The target was the RlpA-like protein double-psi beta-barrel domain-containing protein from Botryobasidium botryosum FD-172 SS1.

Target sequence: MFKNTLALVTLSTLAGLGASQIVGDITLYQLTYPESIHCGWSCPISGEWASVPQEIFDSYGCGVLVRLTYETAPFPTTVAPICDICTTCTDAEWEAPPVVFGELQHGTAPSLAVEYDI

Starting minibinder: SLEEEKKEILKLLQELIAEYIALKEDYREYERSGGDEELKKKVKEKAKRGIAFIEKIMEKVEKYLSPEQKEIVKAKLNTMKNVLQYYLNLN

Predicted complex (target, then binder):
């Protein structure tokens, strides 16, 4: 089963129906802070930003705000700019620093099922 | 024709997604207000309509999409429905 391929692209590519969509489902991982980030000094020092796969980065770029929604009730949300490229991520995997991860979930889960919209 | 029905499903999905995104923003406003009753009512009414719309789309998806397309679209519709059911049940 090619889970990543089928889950990667939003509703716009579901079943080859055409037209782009601005919502998708991802797995969000907590990252350890890198020595540098692709978008540089324009990004919040607090770490309130997202690291996205290359395809997403190519589509939107630095500083674009995304809304992240944890897919478990009560569906908490946060808004953060795109600031880095996750070169180790598959197309349905994003990363974020602890502050963003913590705004969505208060437990110890290693990853979160998250919806993004832009 | 089958292609006409698939184009209709895409149109309905686009409408649903737009309404869903706007409703999530309405919910954020409700939360930040500390529980405003008018905003709660607005969110619940929109959630009720959204669930009904999802069910209508689900029927078409079941009838007209291939098994592979159906699985993908149903999964996303169900995640959206979970959010809307939570909104509908706000106290």
């Amino acid at each position: 089963m090619f889970k990543n391929t089928l889950a990667l692209v939003t509703l716009s590519t579901l079943a080859g129906l055409g037209a782009s969509q601005i919502v998708g489902d991802i797995t969000l991982y907590q990252l350890t802070y890198p020595e540098s980030i692709h978008c540089g000094w324009s990004c919040p020092i607090s770490g309130e930003w997202a690291s996205v796969p290359q395809e997403i980065f190519d589509s939107y770029g630095c500083g674009v705000l995304v809304r992240l929604t944890y897919e478990t009730a009560p569906f908490p949300t946060t808004v953060a700019p795109i600031c880095d490229i996750c070169t180790t991520c598959t197309d349905a995997e994003w990363e974020a620093p602890p502050v963003v991860f913590g705004e969505l979930q208060h437990g110890t889960a290693p990853s979160l099922a998250v919806e993004y919209d832009i | 024709s089958l292609e006409e029905e698939k184009k209709e499903i895409l149109k309905l999905l686009q409408e649903l997604i737009a309404e869903y995104i706007a409703l999530k923003e309405d919910y954020r406003e409700y939360e930040r207000s500390g529980g405003d009753e008018e905003l709660k009512k607005k969110v619940k009414e929109k959630a009720k309509r959204g669930i009904a719309f999802i069910e209508k789309i689900m029927e078409k998806v079941e009838k007209y999409l291939s098994p592979e397309q159906k699985e993908i679209v149903k999964a996303k519709l169900n995640t959206m429905k979970n959010v809307l059911q939570y909104y509908l049940n706000l106290n």

Every structure here was computed, and every verdict on binding came from a prediction about the interface, with nothing measured.

The Gln69Glu variant was expected to be a weaker binder than the starting design. Gln69, on the binder's third helix, had only grazed the target's Leu17, and with glutamate there the complex could not be modelled reliably. So faint a contact did little to explain the drop.

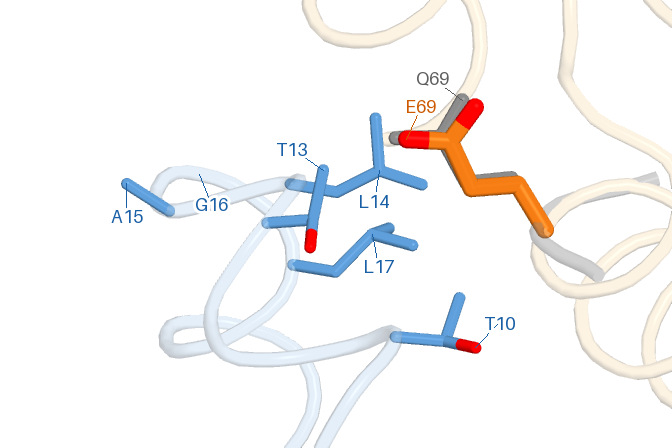
Gln69Glu near the target's Leu14 and Leu17, with the old side chain in gray, the new one in orange and target residues in blue. Dashes in these pictures mark polar contacts in a single prediction; the description keeps to bonds found in a majority of the models.

Leu13Ile left predicted binding about where it had been. This first-helix leucine had also just brushed the target's Leu17. Isoleucine made no lasting contact and the binder shifted, but there had been little to lose.

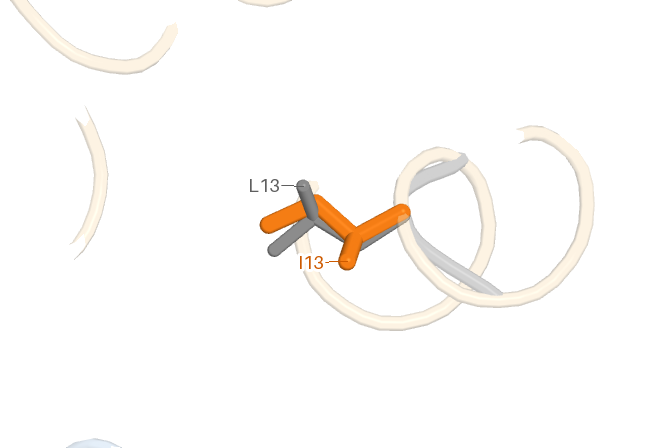
Leu13Ile, with the old binder laid onto the new pose.

With Ile17Phe, the design was expected to bind about as well as before. Ile17, on the first helix, had rested against the target's Leu11, Gln21 and Val23, whereas phenylalanine leaned on its Leu14. One greasy contact apparently made up for the others.

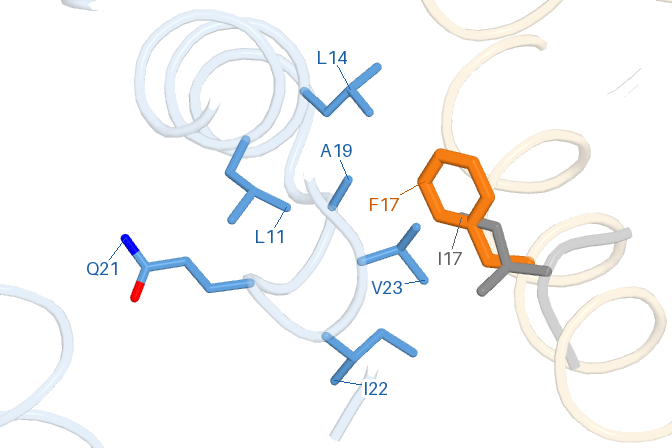
Ile17Phe among the target's Leu11, Leu14, Gln21 and Val23.

Ala75Lys/Val83Ile was expected to be a stronger binder, and it became the parent sequence. Both positions lay on the third helix. Residue 75 had no stable hold on the target in either form, while residue 83 kept its contact with the target's Phe75, where isoleucine's extra carbon may have fitted the ring better. The binder also moved, bringing its Leu13 against the target's Leu14 and taking its Tyr86 off the target's Ala73. Neither substitution could be credited alone.

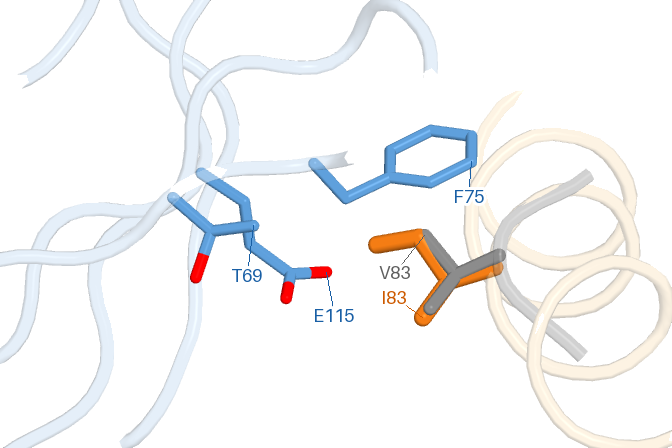
Val83Ile with the target's Thr69, Phe75 and Glu115.

Lys24His/Tyr27Asp, both on the first helix, was expected to be a far weaker binder. Despite lying against the target's like-charged Arg67, Lys24 had formed salt bridges to the target's Glu115 and Asp117 and a hydrogen bond to its Thr69. Tyr27 had only skimmed the target's Pro74. The variant had no dependable placement, plausibly because a shorter, mostly neutral histidine could not serve those acids, though the added aspartate may have contributed.

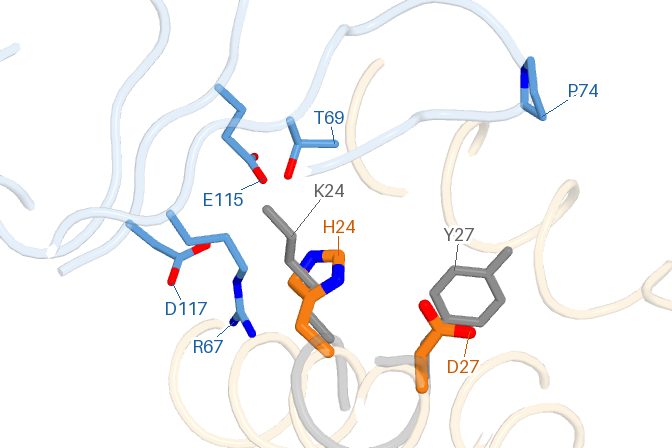
Lys24His/Tyr27Asp laid onto the earlier design's pose, with the target's Arg67, Thr69, Pro74, Glu115 and Asp117.

A stronger binder was predicted for Lys76Arg, which was carried forward. On the third helix, lysine had lain against the target's Leu14, Val23 and Asp25 and formed salt bridges with its Asp25 and Glu115. Arginine kept both bridges and settled against Val23 and Glu115, its broad charged tip probably being better at spanning two acids. Elsewhere, the binder's Thr79 gained a hydrogen bond to the target's Asp25, and its Ile21 lost a backbone hydrogen bond to the target's Arg67.

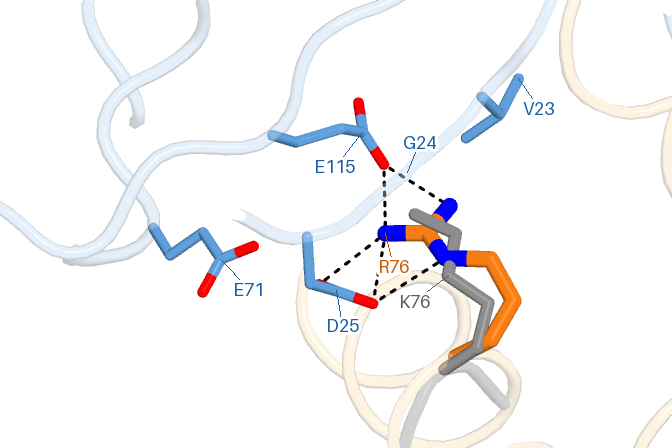
Lys76Arg with the target's Val23, Asp25, Glu71 and Glu115, the old binder laid onto the new pose.

Thr79Asn/Ile83Tyr was expected to bind much more weakly than the parent sequence. Along the third helix, Thr79 had hydrogen-bonded to the target's Asp25 and touched its Glu71, while Ile83 had met its Phe75. No convincing complex emerged. Tyrosine may have been too bulky, or asparagine a poor fit, but the two effects could not be separated.

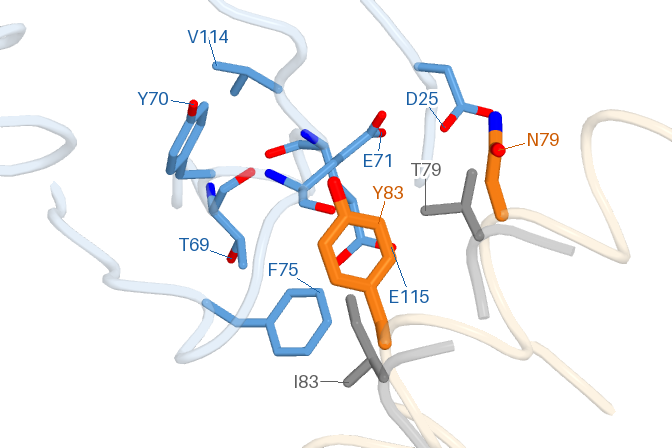
Thr79Asn/Ile83Tyr laid onto the earlier design's pose, near the target's Asp25, Glu71 and Phe75.

Ile17Leu/Thr79Ile was expected to be a much weaker binder. In the parent sequence, Ile17 had sat on the target's Val23, and Thr79 had engaged its Asp25 and Glu71. Leucine branches at a different carbon from isoleucine, and isoleucine lacks threonine's hydroxyl, but the modelled complex was too uncertain to show whether either difference mattered.

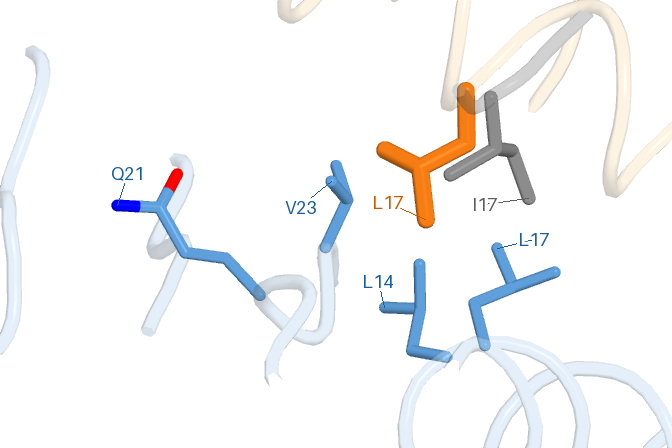
Ile17Leu laid onto the earlier design's pose, near the target's Leu17, Gln21 and Val23.

Glu25Asp gave what was expected to be a stronger binder and became the new parent sequence. This first-helix acid formed a salt bridge with the target's Arg67 both before and after. The binder shifted, so the shorter side chain may have held the same charge pair in a more favorable geometry.

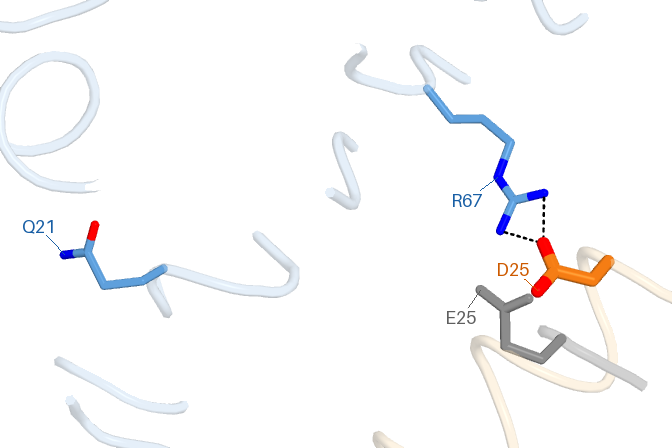
Glu25Asp with the target's Gln21 and Arg67.

For Ile17Val/Glu68Pro/Val73Glu/Thr79Ser, the prediction was a far weaker binder. Ile17 had contacted the target's Val23, and on the third helix Glu68 had met the target's Leu11, Val73 its Leu14, and Thr79 its Asp25 and Glu71. The variant could not be placed with any certainty. Proline can disturb a helix, glutamate is a poor partner for leucine, and valine and serine each removed a carbon, so there were several possible causes.

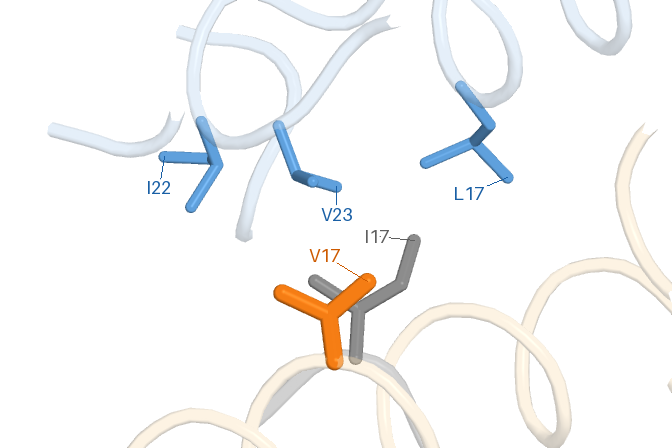
Ile17Val laid onto the earlier design's pose, near the target's Leu17, Ile22 and Val23.

Ile72Met was expected to be neither a stronger nor a weaker binder. The third-helix isoleucine had rested on the target's Leu11 and Ala15, and methionine kept no regular contact. That packing near the target's N-terminus therefore seemed dispensable.

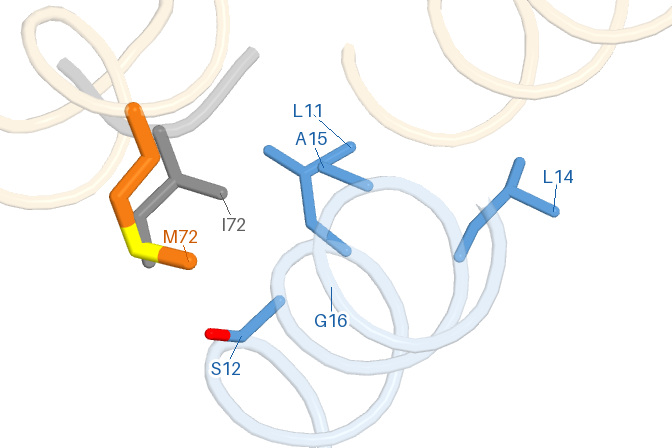
Ile72Met near the target's Leu11, Leu14 and Ala15.

Leu10Ala/Arg28Met/Glu55Asp/Thr79Ile was expected to be a stronger binder, and all four substitutions were kept. On the first helix, alanine gave up Leu10's contacts with the target's Thr13 and Leu17. Arg28 had hardly reached the target's Val79, but methionine nestled against its Arg67, Thr77 and Val79, plausibly helped by removing a positive charge near Arg67. Residue 55, on the second helix, stayed clear of the target.

Ile79 lost threonine's hydrogen bond to the target's Asp25 but still touched its Glu71, with which the binder's Arg76 gained a salt bridge as the pose changed. No single substitution could claim the gain. Still, that hydrogen bond was evidently not essential here, which cast suspicion on Ile17Leu in the earlier pairing with Thr79Ile, although the surrounding sequence had changed.

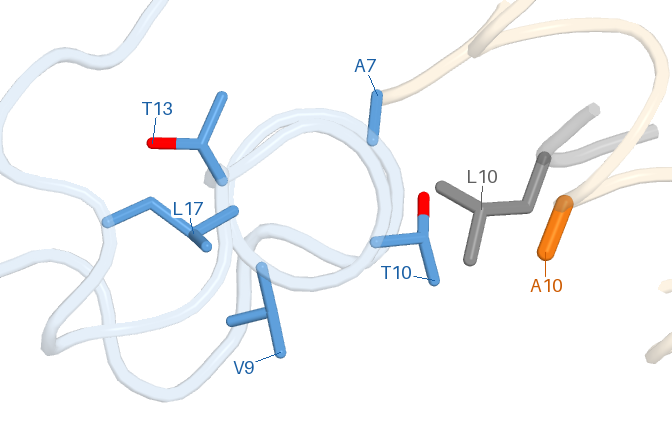
Leu10Ala near the target's Thr10, Thr13 and Leu17.

The Tyr20His variant was expected to be a weaker binder. Tyr20, on the first helix, had lain against the target's Val23 and Glu115 and hydrogen-bonded to the latter. Histidine preserved only the hydrogen bond, suggesting that the larger ring's packing mattered. The binder also moved, separating its Met28 from the target's Val79 and breaking the salt bridge from its Arg76 to the target's Glu71.

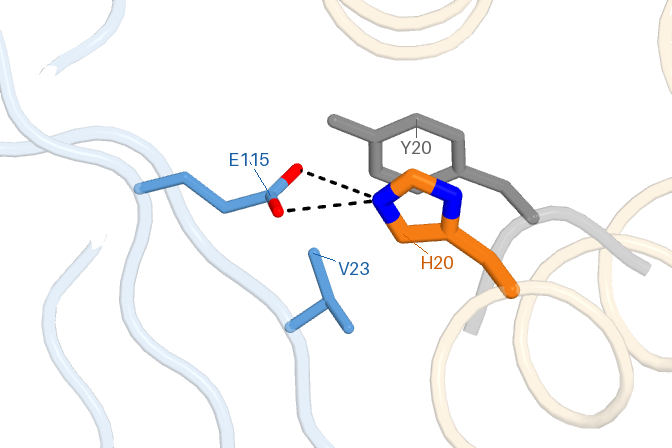
Tyr20His beside the target's Val23 and Glu115.

Asn91Gln made no real difference to expected binding. Neither amide, at the binder's C-terminal tip, held on to the target.

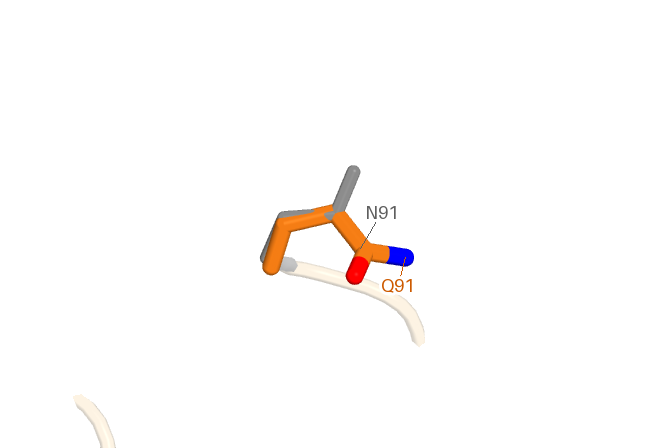
Asn91Gln, with the old binder laid onto the new pose.

Leu23Ala/Tyr64Arg was predicted to be on a par with the parent sequence. These positions, on the first and second helices, made no persistent target contact before or after, which probably explained why such different side chains were tolerated.

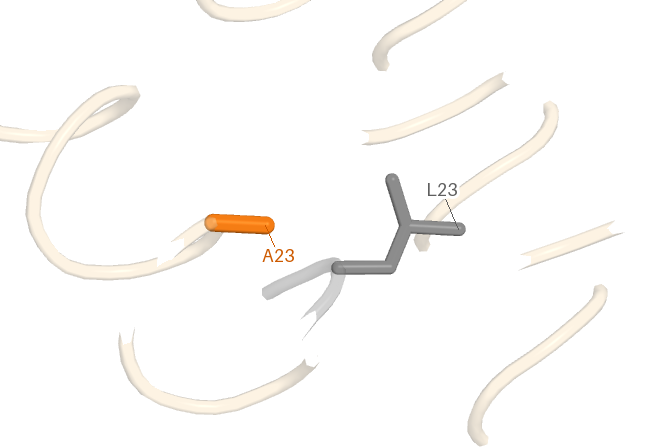
Leu23Ala in close-up.

Predicted binding held roughly level with Ile72Lys. By now this third-helix isoleucine had drifted out of regular contact with the target, and lysine found no partner either.

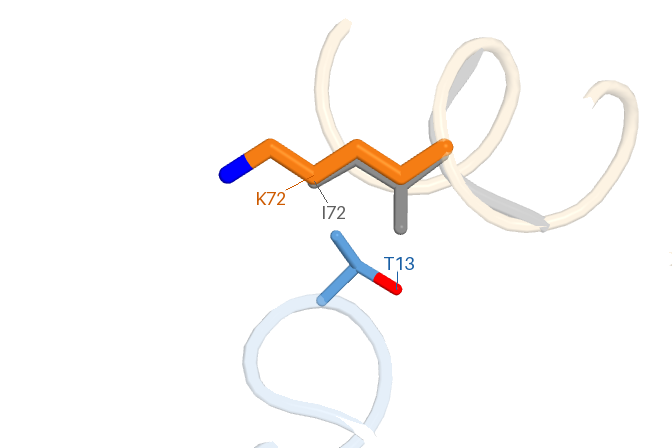
Ile72Lys near the target's Thr13, with the old binder laid onto the new pose.

Glu71Lys was expected to be a comparable binder. This third-helix position did not engage the target with either charge. The binder's Gln69 picked up a contact with the target's Ala15, to no evident benefit.

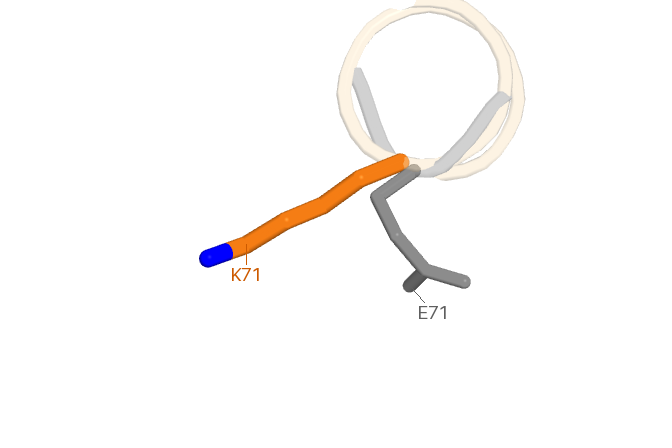
Glu71Lys, with the old binder laid onto the new pose.

With Leu65Phe, expected binding was essentially unchanged. The leucine, in the loop before the third helix, had stayed off the target, and phenylalanine just reached the target's Leu14. The binder shifted and its Val73 also met Leu14, but these additions seemed to count for little.

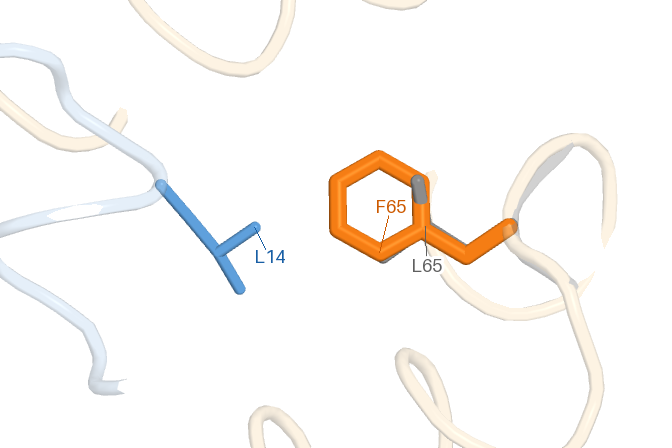
Leu65Phe near the target's Leu14, with the old binder laid onto the new pose.

The best design overall carried Leu10Ala/Glu25Asp/Arg28Met/Glu55Asp/Ala75Lys/Lys76Arg/Thr79Ile/Val83Ile. It was expected to be a far stronger binder than the starting design, and its interface was modelled with confidence.

Final minibinder: SLEEEKKEIAKLLQELIAEYIALKDDYMEYERSGGDEELKKKVKEKAKRGIAFIDKIMEKVEKYLSPEQKEIVKKRLNIMKNILQYYLNLN

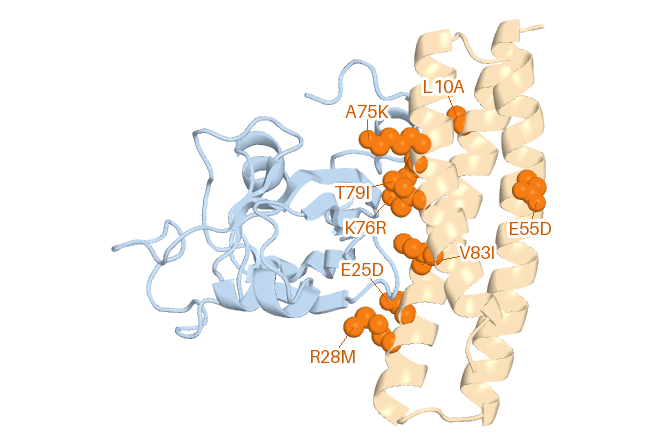
The final complex, with the target in pale blue, the binder in pale orange and side chains that differ from the start as orange spheres.

The predictions favored a binder that laid its first and third helices across the target's strands and neighboring loops, matching their charges. That meant lysine at binder position 24 for the target's Glu115 and Asp117, arginine at 76 for its Asp25, Glu71 and Glu115, and a short acid at 25 for its Arg67.

Around those charges, the favored design supplied nonpolar packing. The binder's Ile17, Tyr20 and Ile21 covered the target's Val23, with Tyr20 also hydrogen-bonding to the target's Glu115 and Ile21 making a backbone hydrogen bond to its Arg67. The binder's Asn82, Ile83 and Tyr86 met the loop bearing the target's Pro74 and Phe75. Met28 lay against the target's Arg67, Thr77 and Val79, and Ile79 against its Glu71, though the evidence for Met28, Ile79 and Ile83 came only from combined substitutions.

The predictions argued against histidine at binder position 20 and glutamate at 69. Histidine at 24, tyrosine at 83, leucine or valine at 17 and proline at 68 also warranted caution, although each appeared only alongside other changes. Adding contacts with the target's N-terminal stretch brought no clear reward, and the computed gains favored concentrating on its charged strands and the Phe75 loop.